A tyrosine on a helix of the target, a bacterial YozE SAM-like domain-containing protein, sits in the middle of the site covered by this antibody Fv. The structures and binding effects described here are all inferred by computation, and none has been observed in an experiment.

Target sequence: MERDNLMHGARTALNTIPELREWAENYLKEKTRRENPAMSEEEFEQYWKYHKPEIIHSGAAEAVAAYRKRWQE

Starting Fv: VH: EVQLVESGGGLVKPGGSLRLSCAASGFTFKYFSMHWVRQTPEKRLEWVATIVSFLDKTYFPDSVKGRFTISRDNAKNSLYLQMNSLRAEDTAVYYCARPYLDSNGHLIYAIAVWGQGTTVTVSS VL: DIVMTQTPLSLSVTPGQPASISCKSSQRLVDSDGDTWLNWYLQKPGQSPQLLIYYVSKRFSGVPDRFSGSGSGTDFTLKISRVEAEDVGVYYCMQREDAPWTFGGGTKVEIK

Modelled complex:
């Protein structure tokens, strides 16, 4: 329940704040690259491009939390 | 000829489970991310699940996340949808779906190949 | 979630006459990669959906040139320049710019 509220809030923020959206996309792209070290660069770029909407949707709360932590420093 | 054939639909009570299958032929199944899309009795179309080629990574909308599991068996050219904790709103025709590959070998971000569908009815 | 609103809900068309279907999204469909993932499907009676148009305006293989798509931002249109009997069915727009994927509610096209 609390987690669901954070996810909805995170997705809303990503859809309304362009600078946060760009940062979150790069954050999730770098994380996805690290999780898939065996992919060639061409394979990874095609994977990212095709699945980006689902990756962002599932990872929004994590990305916003990471953004907030970075700005506390 | 590219074909997708769904099976495993039926009548089930709320809280029950069903496993859907999709048999693929006419293409190299393991290279394609695959999807499930459903059509409600009201004729609305809804995305249900995605499984990534190569990595078996999966994605779901919140409405089914935690209740449905998508899997594949590349050796059998088969895609599966395990549906648990079924609800009345899960009543639909379920389609297996594949993206389009353009002439340059790139995935186009559109669903081009659909099966005939299998009907799931969740009713008391 | 992005809501896709189609108008009209139904059309009754004399063969050979044009038809136009509107699809409006609740948010702008703007991809950072330059492609707008807005697609059109036709579901003929008793059949599964078939792809007509992808990336707003590109016709899928084998789709007659009487079908054309256009639009940008939140406003998208499918046009059939001369409706034929085999064009009967329900037309859906669909976006995949943002998950979850969402479809319009459909526009039923009938021959008068």
């Amino acid at each position: 329940m609390e987690r669901d509220n954070l996810m909805h809030g995170a997705r809303t923020a990503l859809n309304t704040i362009p600078e946060l959206r760009e940062w979150a996309e790069n954050y999730l792209k770098e994380k996805t690259r690290r999780e898939n070290p065996a992919m060639s660069e061409e394979e990874f770029e095609q994977y990212w491009k095709y699945h980006k909407p689902e990756i962002i949707h599932s990872g929004a709360a994590e990305a916003v939390a990471a953004y907030r932590k970075r700005w506390q420093e | 000829e590219v074909q997708l054939v769904e099976s495993g639909g039926g009548l089930v009570k709320p809280g029950g489970s069903l496993r859907l299958s999709c048999a693929a032929s006419g293409f190299t199944f393991k290279y394609f991310s695959m999807h499930w899309v459903r059509q409600t009795p009201e004729k609305r179309l809804e995305w249900v699940a995605t499984i990534v080629s190569f990595l078996d990574k999966t994605y779901f909308p919140d409405s089914v996340k935690g209740r449905f599991t998508i899997s594949r068996d590349n050796a059998k050219n088969s895609l599966y949808l395990q549906m648990n904790s079924l609800r009345a709103e899960d009543t639909a025709v379920y389609y297996c779906a594949r993206p389009y590959l353009d002439s340059n070998g790139h995935l186009i971000y559109a669903i081009a190949v659909w099966g005939q569908g299998t009907t799931v009815t969740v009713s008391s | 979630d992005i809501v896709m609103t189609q108008t009209p809900l139904s059309l009754s068309v004399t063969p050979g006459q044009p038809a136009s279907i509107s699809c409006k999204s609740s948010q702008r469909l703007v991809d950072s990669d330059g492609d707008t993932w807005l697609n059109w499907y036709l579901q003929k009676p008793g059949q599964s959906p078939q792809l007509l148009i992808y990336y707003v305006s590109k016709r899928f293989s084998g789709v007659p040139d009487r079908f054309s798509g256009s639009g940008s931002g939140t406003d998208f249109t499918l046009k059939i320049s001369r409706v034929e009997a085999e064009d009967v069915g329900v037309y859906y727009c669909m976006q995949r710019e943002d998950a979850p994927w969402t479809f319009g509610g459909g526009t039923k096209v009938e021959i008068k």

Binder residues carry H: for the heavy chain or L: for the light chain, target residues have no prefix, and numbering runs sequentially along each chain. The central tyrosine is Tyr50, flanked by Tyr47, Lys49, His51, Lys52 and Glu54. Each design is made from, and compared with, the baseline, meaning the best design up to that point.

The first design combines H:V52Y and H:Y59L in CDR-H2 with H:H106F in CDR-H3, and it comes out far behind the starting Fv in the prediction. In the baseline, H:Val52 rests against Tyr47 and His51, H:Tyr59 lies across Glu54 and Ile55, and H:His106 only grazes Gln46. The mutant cannot be placed reliably on the target, so its contacts are unknown. A tyrosine may crowd the space that valine occupies, and leucine may cover less surface than the ring it replaces, but the effects cannot be separated.

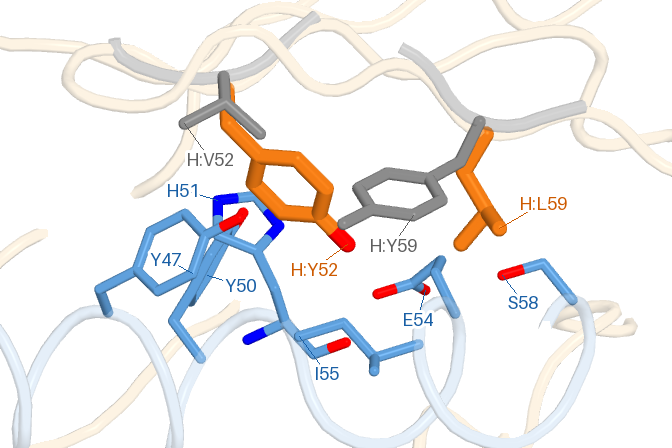
H:V52Y and H:Y59L are laid onto the baseline pose near Tyr47, His51, Glu54 and Ile55, with old side chains in gray, new ones in orange and target residues in blue. Here and below, any dashes link polar atoms that lie close in one sampled model; the text counts only contacts that most of the models share.

Together, H:K57V in CDR-H2, L:D33E in CDR-L1 and L:R96N in CDR-L3 are predicted to impair binding severely. H:Lys57 makes only glancing contact with Glu35 and Tyr47, as does L:Asp33 with Lys49. L:Arg96 is much more involved: it lies against Tyr50, hydrogen-bonds to that residue's backbone and forms a salt bridge with Glu54. Asparagine has neither the reach nor the charge of arginine, which makes L:R96N the likeliest cause, although there is no dependable model of this combination to check.

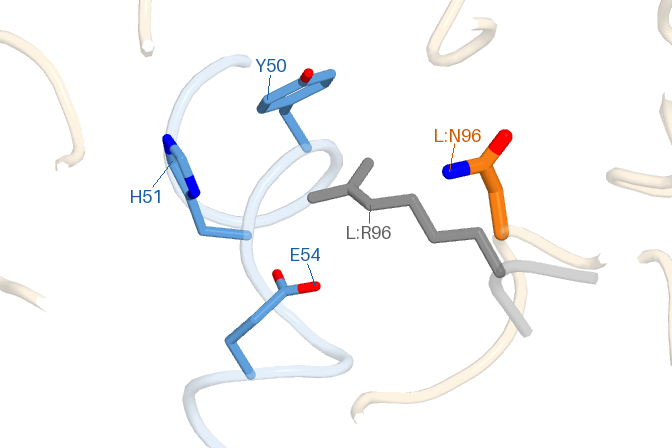
L:R96N is overlaid on the baseline pose beside Tyr50, His51 and Glu54.

With H:P99N alone, in CDR-H3, the design falls behind in the prediction. The proline is one of the residues surrounding Tyr50, along with H:His35, H:Leu107 and H:Tyr109. Proline offers an aromatic ring a compact nonpolar surface and also restrains its own loop. A flexible, polar asparagine plausibly gives up both advantages, though where it would sit is uncertain.

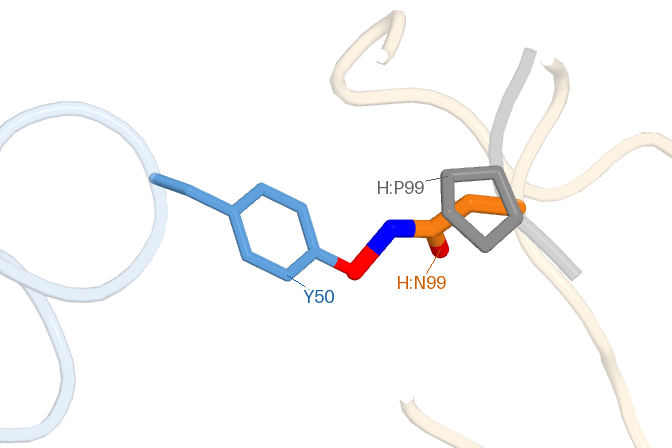
H:P99N is shown next to Tyr50.

The CDR-L3 mutation L:D98Q leaves predicted binding about the same. The aspartate just brushes Asn15 and Pro53, whereas the longer glutamine makes a hydrogen bond to Asn15. A bond at the edge of an interface often gains little because water serves both partners nearly as well, and that may be the case here. The mutation is not carried forward.

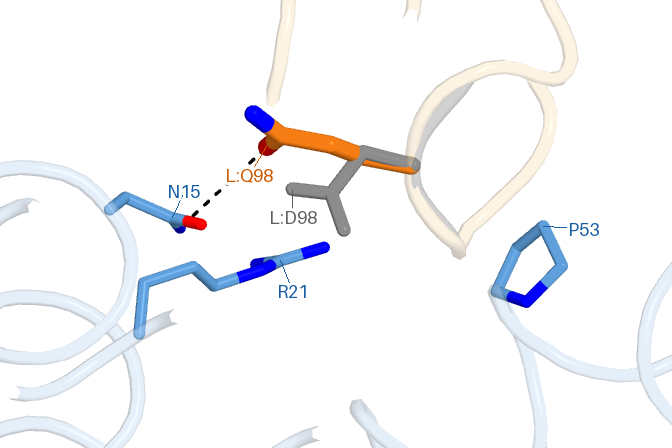
L:D98Q appears with Asn15, Arg21 and Pro53.

Further along the same loop, L:P100Y is predicted to impair binding. The proline has only marginal contact with His57, and the tyrosine version yields no trustworthy pose, so contacts do not explain the result. One possibility is that proline holds CDR-L3 in a shape that presents its neighbours to the target.

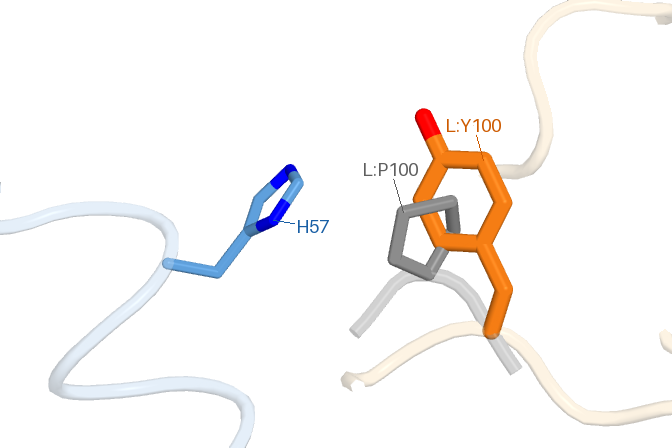
L:P100Y is drawn beside His57.

A design carrying H:L55D and H:Y59R in CDR-H2 and L:D31W in CDR-L1 comes out behind in the prediction. Beforehand, H:Leu55 leans on Tyr47, H:Tyr59 covers Glu54 and Ile55, and L:Asp31 forms a salt bridge with Lys52. The mutations put charges at packing positions and remove the acid that pairs with the lysine. Any of these could be costly, and the new arrangement is too uncertain to say which. Placing an arginine near Glu54 from this side is not enough to rescue the combination.

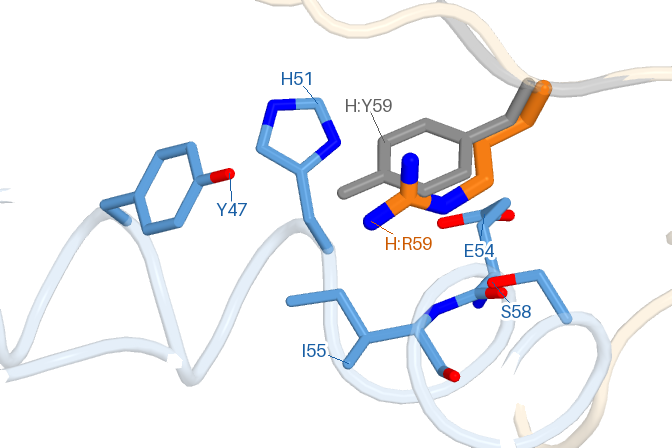
H:Y59R is superimposed on the baseline pose among Tyr47, His51, Glu54, Ile55 and Ser58.

On its own, H:Y59A is predicted to impair binding. No reliable complex emerges, but a methyl group is unlikely to span Glu54 and Ile55 as the tyrosine ring does. Because this design isolates the position, it indicates that the large side chain is useful, and suggests that its loss may have contributed to the earlier results with leucine and arginine.

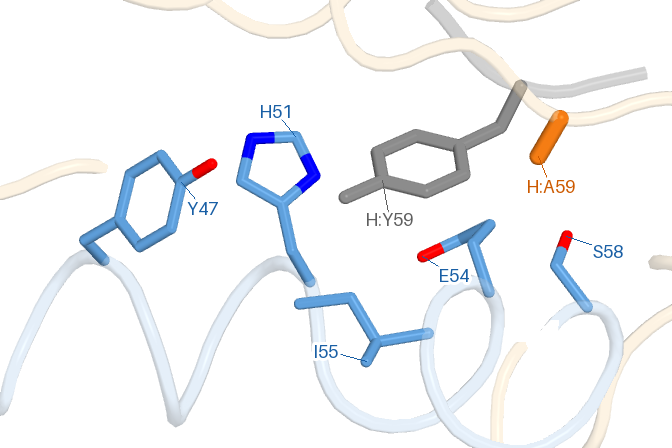
H:Y59A is shown with Tyr47, His51, Glu54, Ile55 and Ser58.

At the start of CDR-H2, H:T50N puts the design behind in the prediction. The threonine hardly meets the target, skimming only His51, and the placement of the asparagine is unresolved. Direct contacts therefore offer no explanation. The branched threonine may instead support nearby binder residues that do engage the helix.

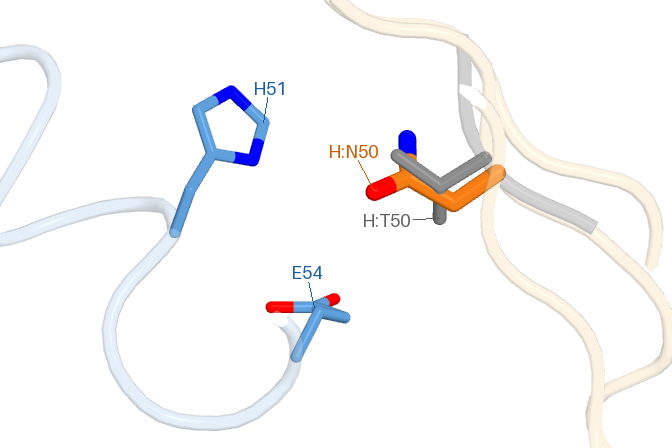
H:T50N is seen near His51 and Glu54.

Combining H:T50S and H:Y59V with L:D98Y is also predicted to impair binding. Of the original residues, only H:Tyr59 has substantial contacts, with Glu54 and Ile55, and the mutant's own contacts cannot be assigned with confidence. The result fits a need for the ring, since valine is much shorter. It could also reflect the methyl group lost from H:Thr50 or the bulk added in place of L:Asp98.

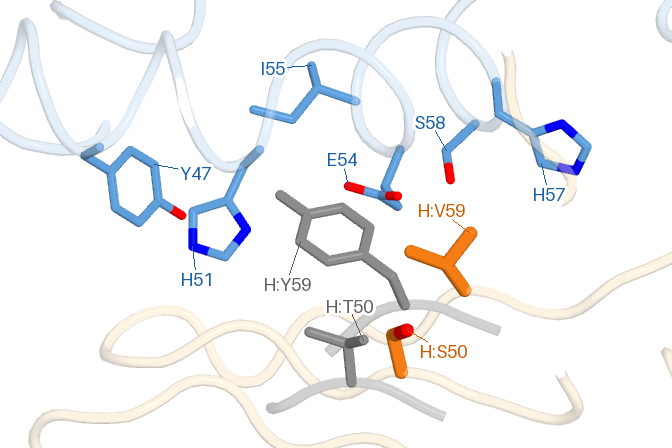
H:Y59V and H:T50S are drawn with Tyr47, His51, Glu54, Ile55, His57 and Ser58.

The single mutation L:R96H, in CDR-L3, comes out far behind in the prediction. It removes the arginine that lies on Tyr50, bonds to its backbone and pairs with Glu54, and leaves no convincing binding mode. Histidine is shorter and mostly uncharged, shortcomings it shares with the asparagine tried earlier. Both results suggest that this position needs a long, positively charged hydrogen-bond donor.

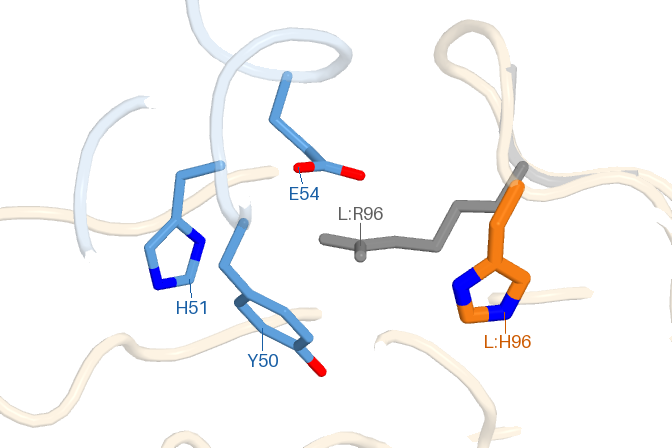
L:R96H is laid over the baseline pose with Tyr50, His51 and Glu54.

In CDR-H2, H:L55I makes no appreciable difference to predicted binding. Isoleucine sits against Tyr47 just as leucine does, so this contact seems indifferent to where the side chain branches. The starting Fv remains the baseline.

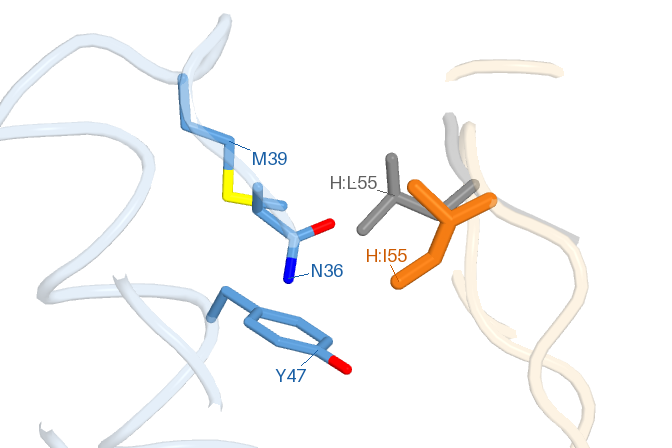
H:L55I is shown alongside Asn36, Met39 and Tyr47.

Near the end of CDR-L3, L:W101R is predicted to improve binding greatly. The tryptophan donates a hydrogen bond to Glu54. Arginine forms a salt bridge with that glutamate and also reaches Tyr50, lying against it and hydrogen-bonding to its side chain and backbone. The likely advantage is that a guanidinium group can balance the acid while donating hydrogen bonds in several directions.

The surrounding interface adjusts as well. H:Tyr109 now meets Gln46, L:Ser32 hydrogen-bonds to Glu25 and L:Asp33 pairs with Lys52, while L:Trp37 leaves Pro53 and L:Arg96 gives up its own salt bridge to Glu54. This design becomes the baseline.

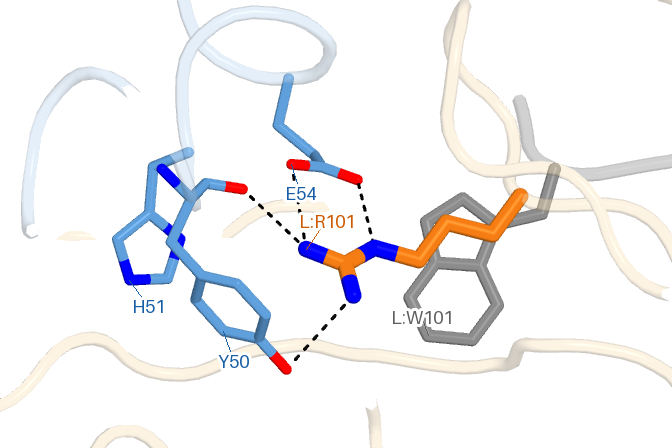
L:W101R is shown with Tyr50, His51 and Glu54.

Added to that baseline, H:V52A in CDR-H2 comes out ahead in the prediction. Alanine keeps the contacts that valine makes with Tyr47 and His51, and the gains appear nearby: H:Ser33 settles against Tyr50, H:Phe54 against Met39 and H:Leu55 against Glu35. A smaller side chain may let the heavy-chain loops fit more closely, a reading consistent with the poor result for the combination that put tyrosine here. The mutation is carried forward with L:W101R.

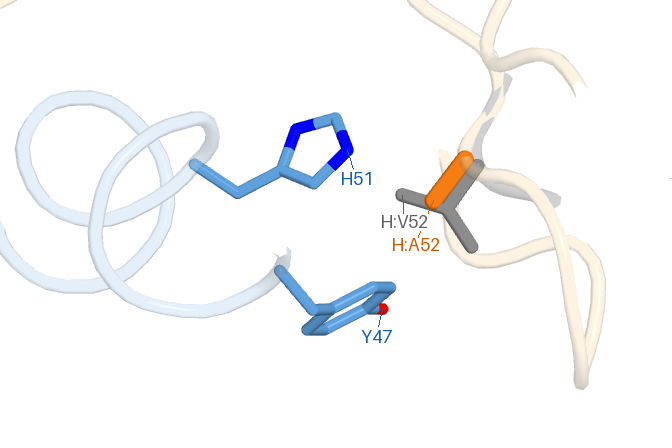
H:V52A is drawn next to Tyr47 and His51.

In CDR-H3, H:Y109E is predicted to impair binding sharply. The baseline tyrosine spreads across Gln46, Lys49 and Tyr50, while the glutamate version has no well-defined pose. An acid might look like a good partner for Lys49, but much of a lysine side chain is hydrocarbon, which suits a broad ring. Glutamate probably sacrifices that packing and brings a charge that is costly to bury beside Tyr50. The baseline keeps its tyrosine.

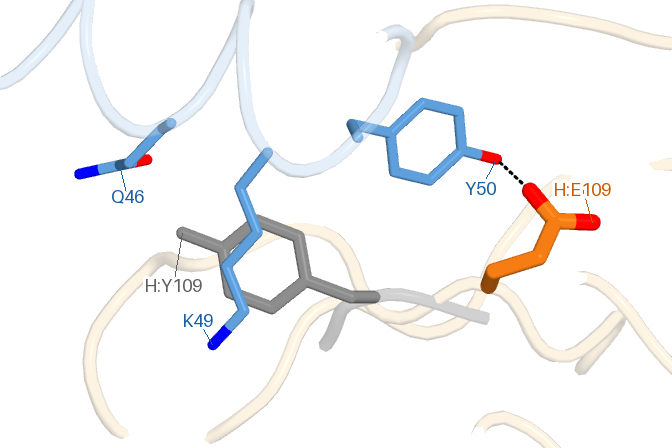
H:Y109E appears with Gln46, Lys49 and Tyr50.

A design with H:L55S in CDR-H2, H:L101K in CDR-H3 and L:A99S in CDR-L3 is predicted to improve binding. H:Leu55, which by now rests on Glu35 and Asn36, gives way to a serine that hydrogen-bonds to Tyr47. Neither H:Leu101 nor the lysine replacing it has a persistent target contact. L:Ser99 retains the alanine's fit against Pro53, Glu54 and His57, and adds a hydrogen bond to Glu54 and another from its own backbone to His57.

Elsewhere, L:Arg101 gains packing against Glu54, while the salt bridge from H:Asp62 to Arg11 and the bond from the H:Leu107 backbone to Gln46 disappear. The serines offer a plausible explanation, since they add polar bonds with little bulk, but no single mutation can be credited. All three are kept.

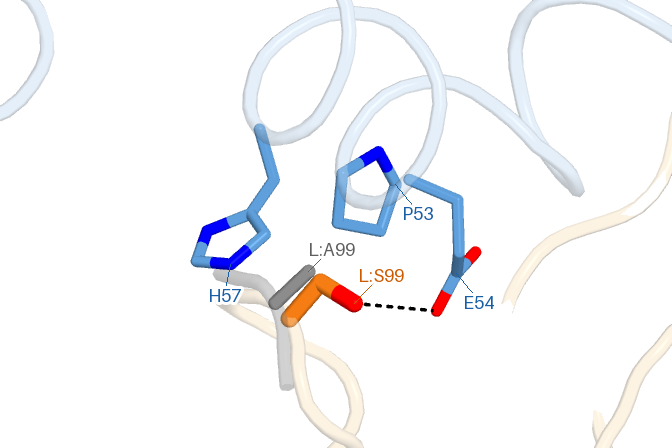
L:A99S is shown against Pro53, Glu54 and His57.

The best design overall thus carries H:V52A, H:L55S, H:L101K, L:A99S and L:W101R. It comes out far ahead of the starting Fv in the prediction, and its interface is modelled with confidence.

Final Fv: VH: EVQLVESGGGLVKPGGSLRLSCAASGFTFKYFSMHWVRQTPEKRLEWVATIASFSDKTYFPDSVKGRFTISRDNAKNSLYLQMNSLRAEDTAVYYCARPYKDSNGHLIYAIAVWGQGTTVTVSS VL: DIVMTQTPLSLSVTPGQPASISCKSSQRLVDSDGDTWLNWYLQKPGQSPQLLIYYVSKRFSGVPDRFSGSGSGTDFTLKISRVEAEDVGVYYCMQREDSPRTFGGGTKVEIK

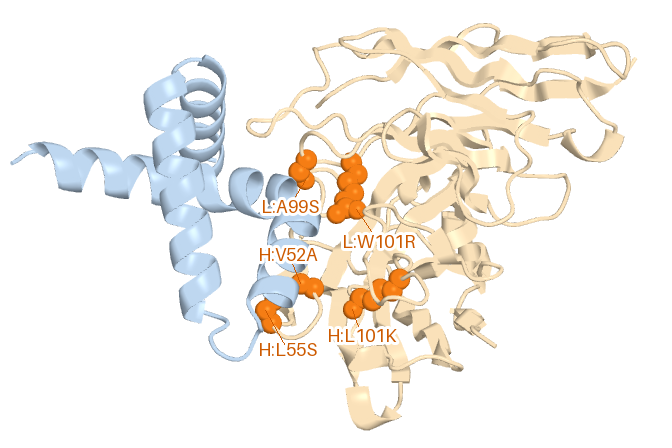
The whole final complex is shown with the target in pale blue, the binder in pale orange and the side chains that differ from the start as orange spheres.

Against this target, the predictions favor a binder that encloses Tyr50 and gives Glu54 a positive partner. On the light chain, that means L:Arg96 reaching the backbone of Lys49 and Tyr50, and L:Arg101 linking Tyr50 to Glu54. On the heavy chain, it means compact H:Pro99 and aromatic H:Tyr109 against Tyr50, the ring of H:Tyr59 over Glu54, Ile55 and Ser58, and a small residue such as H:Ala52 facing Tyr47 and His51. Single mutations support each of these choices.

The case for small hydroxyl side chains at H:Ser55 and L:Ser99 rests on a combined design. The modelled complex also has H:His35 bonding to Tyr50, H:Ser33 to His51, and L:Asp31, L:Ser32 and L:Asp33 gathered around Lys52, though none of these is varied alone. Like charges remain close where H:Lys57 approaches Lys31 and H:Lys65 approaches Arg11, at an unknown cost, and H:Lys57 also pairs with Glu35.

The predictions argue against shortening L:Arg96, trading H:Tyr59 or H:Tyr109 for small or charged residues, and adding bulk at H:Ala52. They also favor keeping H:Thr50 and L:Pro100, even though these make very little contact with the target.